# Editing a nanobody against a barstar-domain protein

Our target is a barstar (barnase inhibitor) domain-containing protein from Blautia, or possibly one domain of it: MQEVYVNGEEFDKAEDVWEYLKEELGLEAGDVGGLYDALTELSDDTKITIDMSQVADDDLLDAMEHMVEVMEEAAGESDYLEVVCIE

Our starting binder is a nanobody of 125 residues: QVQLVESGGGVVQPGRSLRLSCAASGSSVRIHVMGWYRQAPGKQRELVASIRSVRSATNYADSVKGRFTISRDNSKNTMYLQMNSLKPEDTAVYYCYAKGSSPGQDIFAPPDDYWGQGTQVTVSS

Modelled complex:
């Protein structure tokens, strides 16, 4: 089982969060698929926790809320994915 | 995609109260922030109050702090502005505002802004 914890406080912008997710999930550098596609293609049990509780920046909050929506949709289509959101 | 419908405006005497409502409807857009802006004749539109879905964090203009309260009913996707101790300076058209993202939107694109048509609030003797 893969467990990924995303502490939003550690990031400045959404692109950095996406790069972190790719690295932690072991996605290839050349994977140009979107977040949804990458998550629905996972074959190992995976839990992603998105912690927004300490994020003050409105732009980053907007982006992370949008990412959570995409992740929740992917989790609805995948037996391997669980997404937890901390606000 | 999001339709914002305001209600509750009217004409009231100074010192009285009004409650504005804004119902958000539409499919597939996640609303990040809702709020109220107002515009008096000859003035720029200004933020009155906002509430973010994350933590229900509120923000108020200095001119309304302590008199106005913004709230949200999550079950109805409806936002309210309780306006107490109204003053003539509060006379304006009040606009419901929302900011949100659709599922197909690029995750790096800024969210979309949505505006209601406005409701008149007049505070007069």
């Amino acid at each position: 089982m893969q467990e990924v914890y995303v502490n939003g406080e550690e990031f400045d912008k959404a692109e950095d969060v996406w790069e972190y997710l790719k690295e932690e999930l072991g996605l290839e550098a050349g994977d140009v698929g979107g977040l949804y596609d990458a998550l629905t293609e996972l074959s190992d049990d995976t839990k992603i926790t998105i912690d927004m509780s300490q994020v003050a920046d409105d732009d980053l909050l907007d982006a992370m809320e949008h990412m959570v929506e995409v992740m929740e949709e992917a989790a609805g289509e995948s037996d391997y994915l669980e997404v937890v959101c901390i606000e | 995609q999001v339709q914002l419908v305001e209600s509750g405006g009217g004409v009231v005497q100074p010192g009285r109260s009004l409650r504005l409502s804004c119902a958000a409807s539409g499919s597939s857009v996640r609303i990040h922030v809702m709020g109220w802006y107002r515009q008096a004749p000859g003035k720029q539109r200004e933020l009155v109050a906002s509430i973010r879905s994350v933590r229900s964090a509120t923000n108020y203009a200095d001119s309304v702090k302590g008199r106005f309260t913004i709230s949200r009913d999550n079950s109805k996707n409806t936002m309210y502005l309780q306006m107490n101790s109204l003053k003539p300076e509060d006379t304006a058209v009040y606009y419901c505002y929302a900011k949100g993202s659709s599922p197909g939107q690029d995750i790096f694109a800024p969210p979309d802004d949505y505006w209601g048509q406005g409701t008149q609030v007049t505070v007069s003797s």

Numbering runs sequentially along each chain and follows no antibody scheme. Every structure and outcome here is computed, and nothing has been measured at the bench.

Let's begin with the site. Its center is a helical stretch of the target, rich in acids, that carries Asp58, Asp62, Glu65, His66, Glu69 and Glu72. To one side lie the target's loop residues Met52 to Val55 and its last residue, Glu87. To the other lie its Ala14, Glu15, Trp18 and Met67.

The nanobody meets the central helix with Arg30 and His32 from CDR1, Arg52 from CDR2, and several CDR3 residues, including Lys99, Ser101 and Pro111. Its Val54 and Arg55 face the loop side, while its Ile107 and Phe108 cover the opposite flank.

Each mutant is built on the best design so far, which we will call the incumbent, and its edits are carried forward only if it improves on that design.

## 1. Arg55→Thr/Ser101→Gln

As a result of Arg55→Thr/Ser101→Gln, much of the predicted affinity is lost. In the starting design, the binder's Arg55 hydrogen-bonds to the target backbone at Met52, Ser53, Val55 and Glu87, and its Ser101 rests against target His66. The mutant cannot be placed reliably, so we have no new contacts to read. Threonine looks too short to replace arginine, but with two edits we cannot divide the blame.

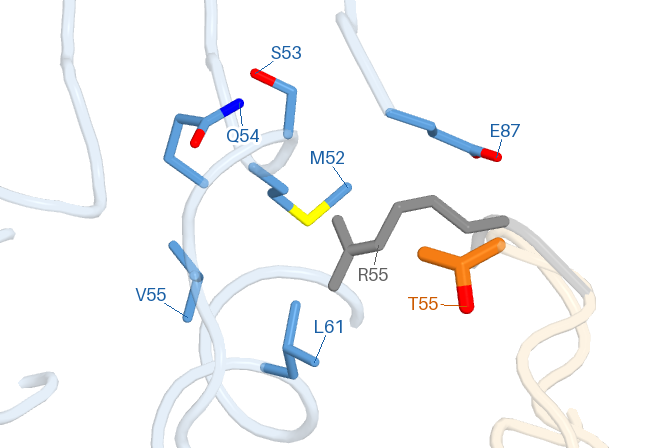
Arg55→Thr is laid onto the earlier pose near target Met52, Ser53, Val55 and Glu87, with the old side chain gray, the new one orange and the target's residues blue. Only one of the repeated predictions is pictured each time, with dashes for its possible hydrogen bonds; the text goes by what most predictions agree on, which may be fewer bonds.

## 2. Arg55→Tyr

With Arg55→Tyr in place, the binder is predicted to fall far short of the incumbent. Again no trustworthy pose emerges, and this time a single edit is responsible. Arginine's guanidinium group can donate hydrogen bonds to several backbone carbonyls at once. Tyrosine offers a ring and a hydroxyl, which probably cannot satisfy the target's loop in the same way.

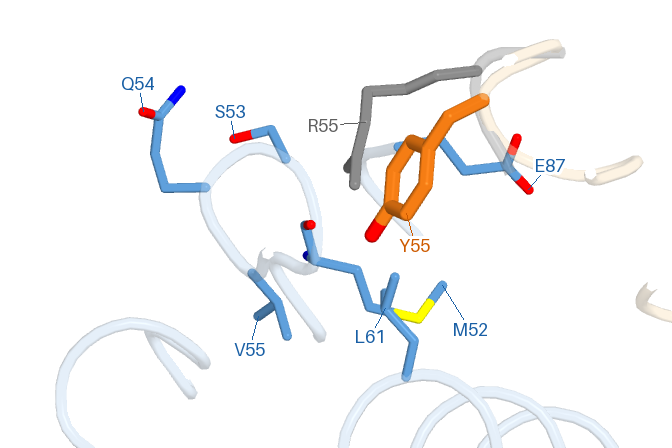
Arg55→Tyr is superimposed on the earlier pose beside target Met52, Ser53, Val55 and Glu87.

## 3. Pro111→Lys

Computed binding strength for the Pro111→Lys mutant seems about level with the incumbent's. Proline sits against target Asp62. Lysine keeps that contact and also reaches target His66, touching it and forming a hydrogen bond, while binder Ser101 gains a hydrogen bond to target Glu69. These additions bring no clear benefit, for reasons the contacts don't reveal, so proline stays.

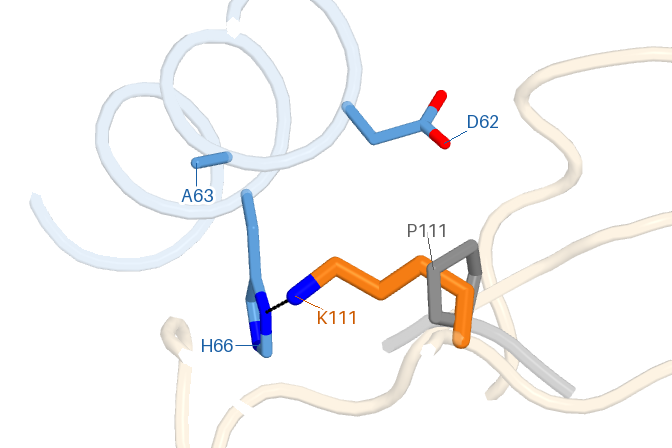
Pro111→Lys is shown with target Asp62, Ala63 and His66.

## 4. His32→Lys

His32→Lys costs the binder a great deal of predicted affinity. Histidine lies against target Asp62 and Glu65 and hydrogen-bonds to Asp62, whereas the lysine mutant finds no dependable placement. You might expect a positive charge to be welcome among these acids. The result suggests that the compact ring supplies a fit that charge alone cannot.

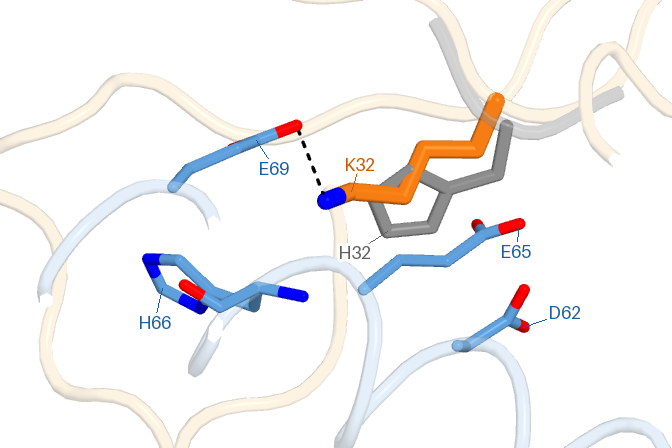
His32→Lys appears among target Asp62, Glu65, His66 and Glu69.

## 5. Arg30→Val

With Arg30→Val in place, the modelled binder underperforms the incumbent by a wide margin. Arginine runs along target Glu69 and makes a salt bridge with target Glu72. With valine, the arrangement of the complex becomes uncertain. A short, uncharged side chain presumably has neither the reach nor the chemistry for this acidic end of the helix.

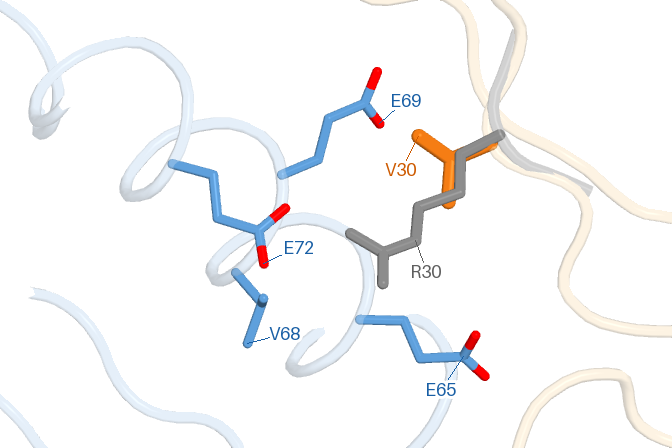
Arg30→Val is laid onto the earlier pose near target Glu65, Val68, Glu69 and Glu72.

## 6. Pro111→Tyr

Predicted binding for the Pro111→Tyr mutant is far weaker than for the incumbent. We start from proline's contact with target Asp62 and end with no pose we can trust. Since flexible lysine is tolerated here, the trouble may be a broad, rigid ring that is hard to accommodate beside the helix.

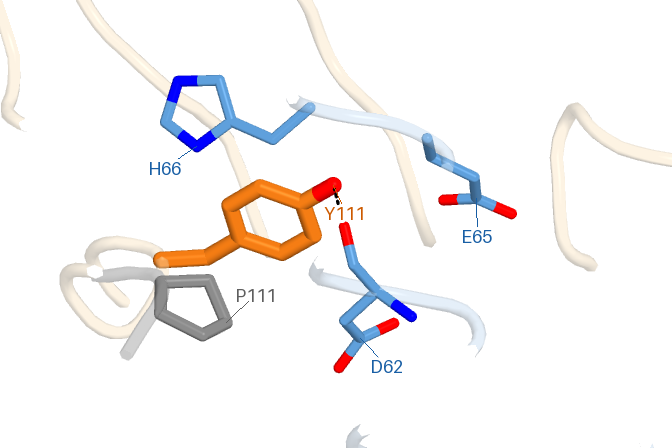
Pro111→Tyr is shown with target Asp62, Glu65 and His66.

## 7. Ile107→Leu/Phe108→Leu

As a result of Ile107→Leu/Phe108→Leu, predicted affinity is gained. Isoleucine at 107 touches target His66 and Met67; leucine keeps those and extends to target Trp18, Val32 and Leu35. At 108, leucine covers the same target residues as phenylalanine: Ala14, Glu15 and Trp18. Elsewhere, the backbone of binder Arg55 gains a hydrogen bond to target Glu87, and binder Ser53 loses its bond to target Glu65.

Leucine branches farther from the backbone than isoleucine, which may let residue 107 settle into this hydrophobic patch. Neither edit is tested alone, however, so the credit belongs to the pair. Both go forward in the new incumbent.

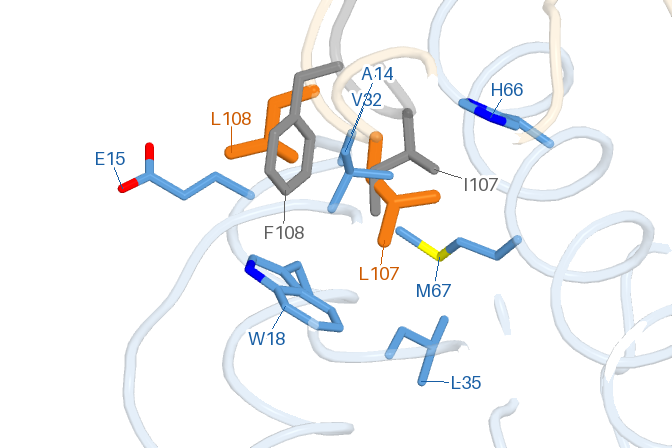
Ile107→Leu/Phe108→Leu is shown against target Ala14, Glu15, Trp18, Val32, Leu35, His66 and Met67.

## 8. Ser101→Asn

With Ser101→Asn in place, the binder is predicted to outbind the incumbent. Asparagine leans on target His66 just as serine does, and the differences turn up farther along CDR3. Binder Leu107 now hydrogen-bonds through its backbone to target His66 and touches target Val70. Meanwhile binder Ser102 gives up its backbone bond to that histidine, binder Gln105 stops packing against it, and binder Pro103 leaves target Glu73.

The gain may therefore come from a reseating of the loop. Asn101 joins the two leucines in the incumbent.

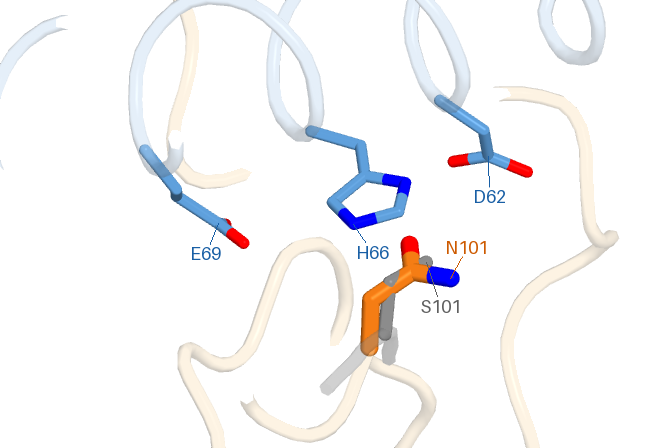
Ser101→Asn appears beside target Asp62, His66 and Glu69.

## 9. Val54→Lys/Asp106→Ser

Modelled binding strength for the Val54→Lys/Asp106→Ser mutant is far below the incumbent's. Lysine retains valine's contacts with target Met52, Glu65 and Glu87 and adds Cys85, while residue 106 only grazes the target in either form. However, binder Arg30 loses its salt bridge to target Glu72, and binder Arg55 loses its bond to the backbone of target Glu87. Perhaps lysine disturbs these arginines, though we cannot separate its effect from the serine's.

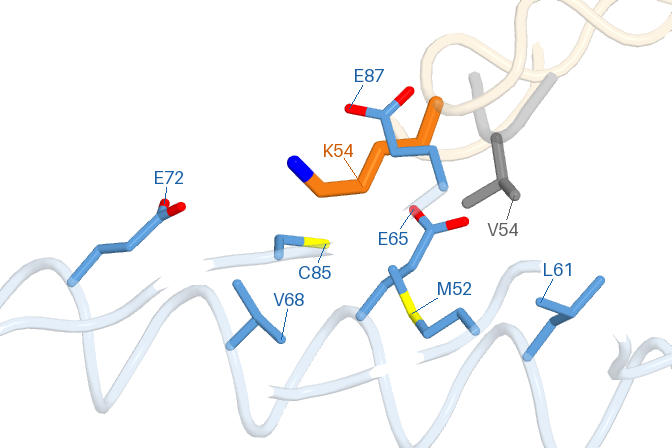
Val54→Lys is shown with target Met52, Glu65, Glu72, Cys85 and Glu87.

## 10. Arg52→Lys

Arg52→Lys brings a large loss of predicted affinity. The binder's arginine forms salt bridges with target Asp58, Asp62 and Glu65, hydrogen-bonds to the backbone of Asp58, and lies against target Leu61. Lysine preserves the charge, yet no convincing complex results. Its single amino group probably cannot span this cluster of acids as the broad guanidinium does.

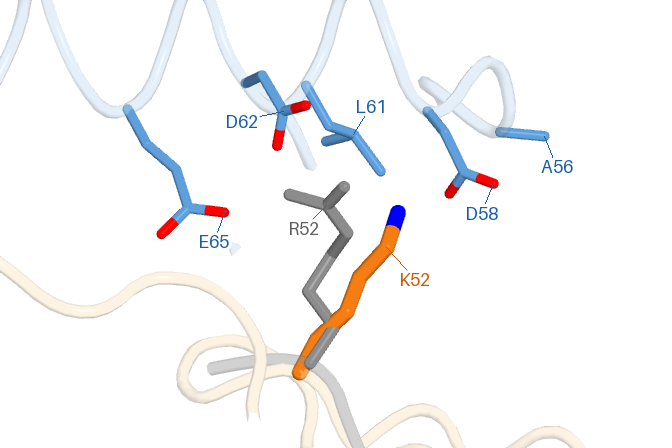
Arg52→Lys is superimposed on the earlier pose among target Asp58, Leu61, Asp62 and Glu65.

## 11. Arg55→Thr/Asn101→Thr

With Arg55→Thr/Asn101→Thr in place, the binder is expected to trail the incumbent badly. Binder Thr55 merely brushes target Glu87, and arginine's hydrogen bonds to the loop are gone. Binder Thr101 still meets target His66, while binder Leu107 trades its backbone bond to that histidine for packing against it and target Val32. The lost arginine bonds are the likelier cause, but either edit could contribute.

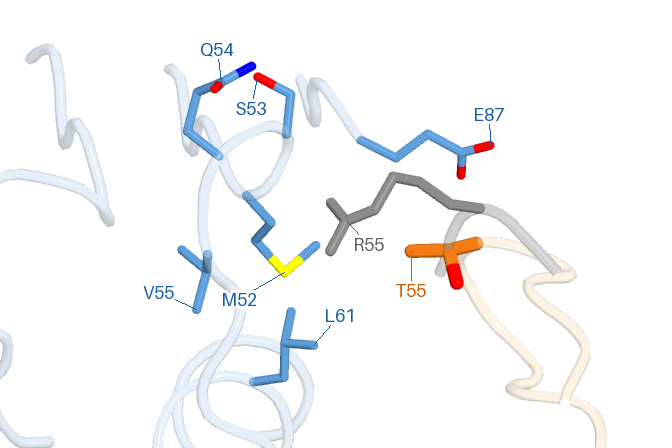
Arg55→Thr appears near target Met52, Ser53, Val55 and Glu87.

## 12. His32→Asn

Computed binding strength for the His32→Asn mutant seems lower than for the incumbent. By now the binder's His32 nestles against target Asp62, Glu65 and His66 and hydrogen-bonds to target Glu69. Asparagine keeps only the Glu65 contact, and binder Leu107 slips off target Val70. The smaller amide apparently leaves this space underfilled.

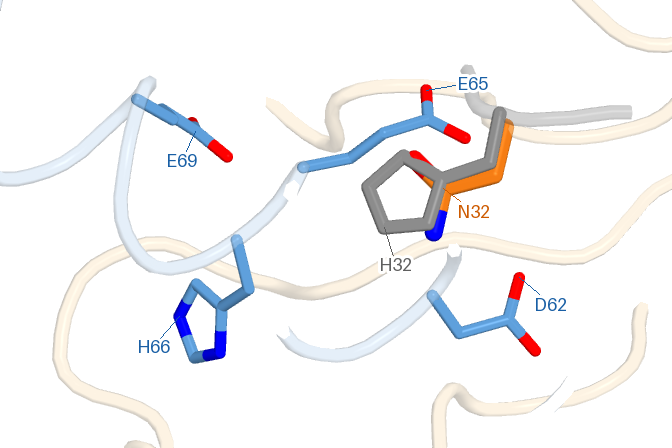
His32→Asn is shown with target Asp62, Glu65, His66 and Glu69.

## 13. His32→Gln

As a result of His32→Gln, predicted affinity falls steeply. Glutamine touches target Glu65 and bonds to the backbone of target Asp62, but lacks histidine's contacts with target His66 and Glu69. Binder Arg55 also loses its bond to the backbone of target Ser53, and binder Leu107 leaves target Val70, although CDR3 gains some packing on His66. With lysine, asparagine and glutamine all falling short, we can infer that the ring's shape matters alongside its polarity.

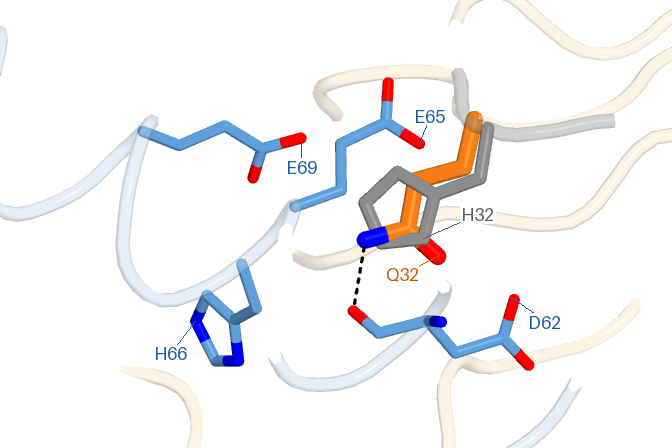
His32→Gln appears among target Asp62, Glu65, His66 and Glu69.

## 14. Lys99→Asn

With Lys99→Asn in place, the modelled binder appears to underperform the incumbent. Lysine lies against target Asp62 and forms a salt bridge with it, whereas the shorter, neutral asparagine hardly reaches it. Around target His66, backbone hydrogen bonding shifts from binder Leu107 to binder Gln105 and Asp106, and binder His32 loses contact. The missing charge pair is the simplest explanation.

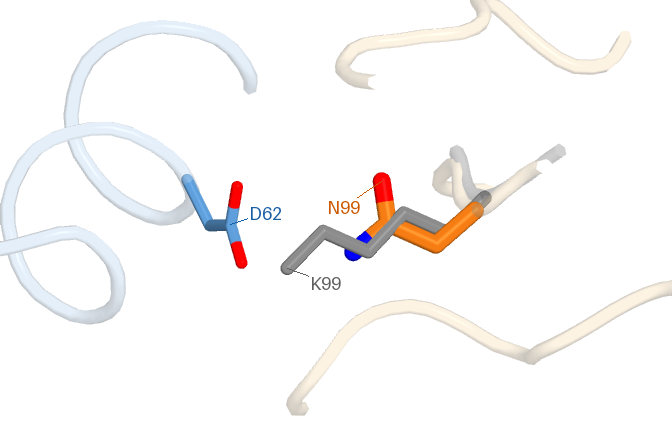
Lys99→Asn is shown beside target Asp62.

## 15. Pro111→Phe

Predicted binding for the Pro111→Phe mutant is much weaker than for the incumbent. Phenylalanine keeps proline's contact with target Asp62 and adds His66, and new hydrogen bonds to target Glu65 and Glu69 appear elsewhere. But binder His32 no longer rests on Asp62 or His66, and binder Val54 parts from target Met52. The ring may displace its neighbors, which would also fit the tyrosine result.

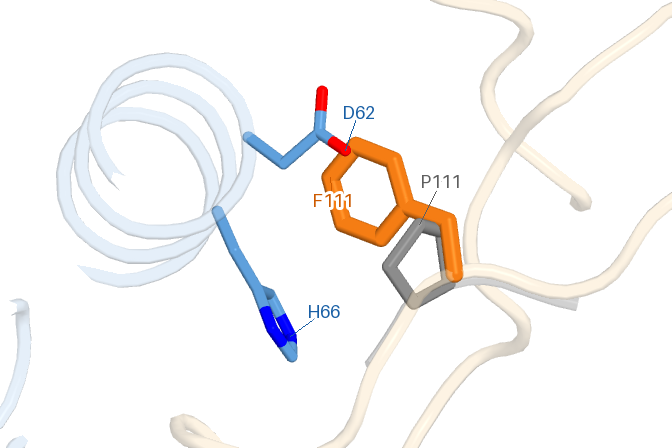
Pro111→Phe appears with target Asp62 and His66.

## 16. Arg55→Tyr

Arg55→Tyr, now made in the current incumbent, again forfeits much of the predicted affinity. This time we have a pose to inspect. Tyrosine stays against target Glu87, and its own backbone still bonds to that residue. What disappears is arginine's hydrogen bonding to the target backbone at Met52, Ser53, Val55 and Glu87, supporting the idea that this position depends on the guanidinium.

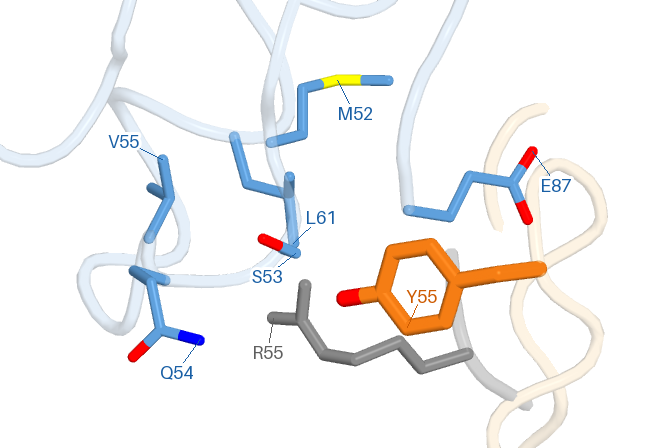
Arg55→Tyr is shown near target Met52, Ser53, Val55 and Glu87.

## 17. Leu108→Lys

With Leu108→Lys in place, the binder is predicted to lag far behind the incumbent. Leucine covers target Ala14, Glu15 and Trp18, while lysine makes no lasting contact. Binder His32 and Leu107 also lose a contact and a backbone bond, respectively, with target His66, and binder Arg52 loses its bond to the backbone of target Asp58. Since phenylalanine and leucine both sit on this patch, it probably calls for a hydrophobic partner despite the nearby glutamate.

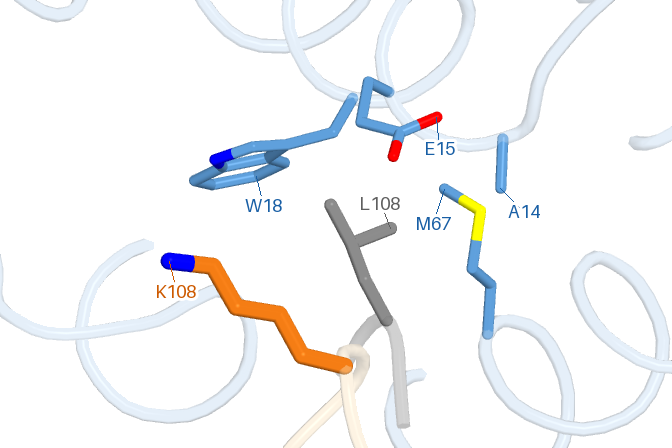
Leu108→Lys appears with target Ala14, Glu15, Trp18 and Met67.

## 18. Pro111→Val

Modelled binding strength for the Pro111→Val mutant seems lower than for the incumbent. Valine touches target Asp62 as proline does, while binder Leu107 moves off target Val70 and onto Val32 and His66. These contacts don't clearly explain the loss. One possibility is that branching close to the backbone alters the shape of CDR3 in a way that unbranched lysine avoids.

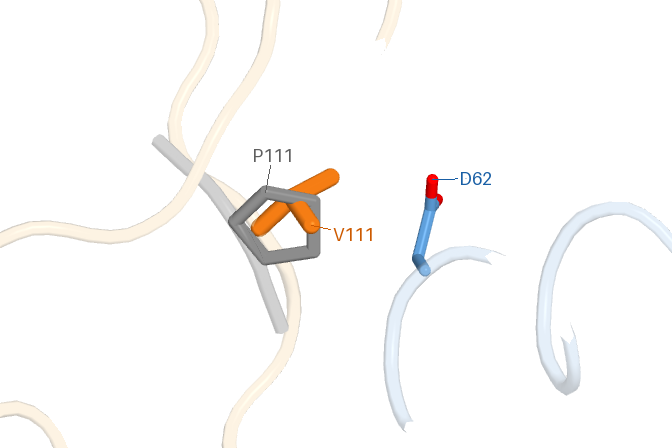
Pro111→Val is shown beside target Asp62.

## 19. Asn101→Asp

As a result of Asn101→Asp, predicted affinity drops sharply. Asparagine rests on target His66, but the aspartate mutant has no reliable binding pose. The two side chains are nearly the same shape, so charge is the natural suspect: a carboxylate here would probably be repelled by target Asp62 and Glu69.

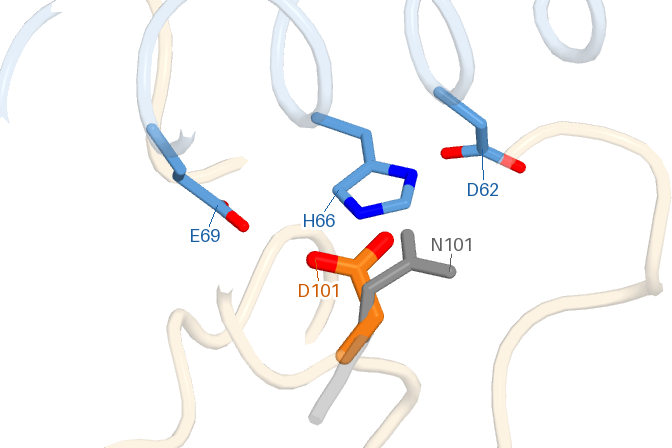
Asn101→Asp is laid onto the earlier pose near target Asp62, His66 and Glu69.

## The final design and what the target asks for

The best design overall is mutant 8, which differs from the start by Ser101→Asn/Ile107→Leu/Phe108→Leu. It is predicted to bind far better than the starting nanobody, and its interface is modelled with confidence.

Here is its sequence: QVQLVESGGGVVQPGRSLRLSCAASGSSVRIHVMGWYRQAPGKQRELVASIRSVRSATNYADSVKGRFTISRDNSKNTMYLQMNSLKPEDTAVYYCYAKGNSPGQDLLAPPDDYWGQGTQVTVSS

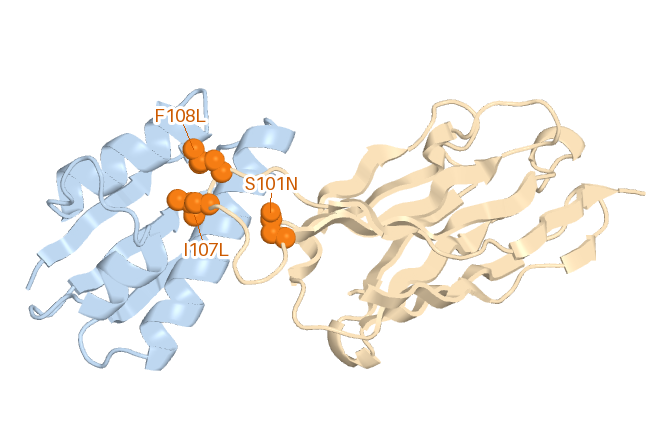
The whole final complex is shown with the target pale blue, the binder pale orange and the side chains that differ from the start as orange spheres.

So what does this target want? Along its acidic helix, the predictions favor long, positive side chains on the binder: Arg30 for target Glu72, Lys99 for target Asp62, and Arg52 for the cluster of target Asp58, Asp62 and Glu65, where even lysine is a poor substitute. They also favor arginine at binder position 55, bonding to the backbone of the target's loop, and histidine at binder position 32, fitted against the helix.

In CDR3, they favor the leucine pair at 107 and 108 over the hydrophobic patch around target Trp18, and a neutral asparagine at 101 beside target His66. Proline suits binder position 111, with lysine about equal in the starting design. Valine remains the safer choice at binder position 54, although its replacement is tested only alongside another edit.

The predictions argue against shortening the binder's charged anchors, replacing its His32, or giving it an acid at 101, a lysine at 108, or an aromatic ring or valine at 111. Acidic as this target is, they favor positive charge only where the side chain's shape and reach also suit the site.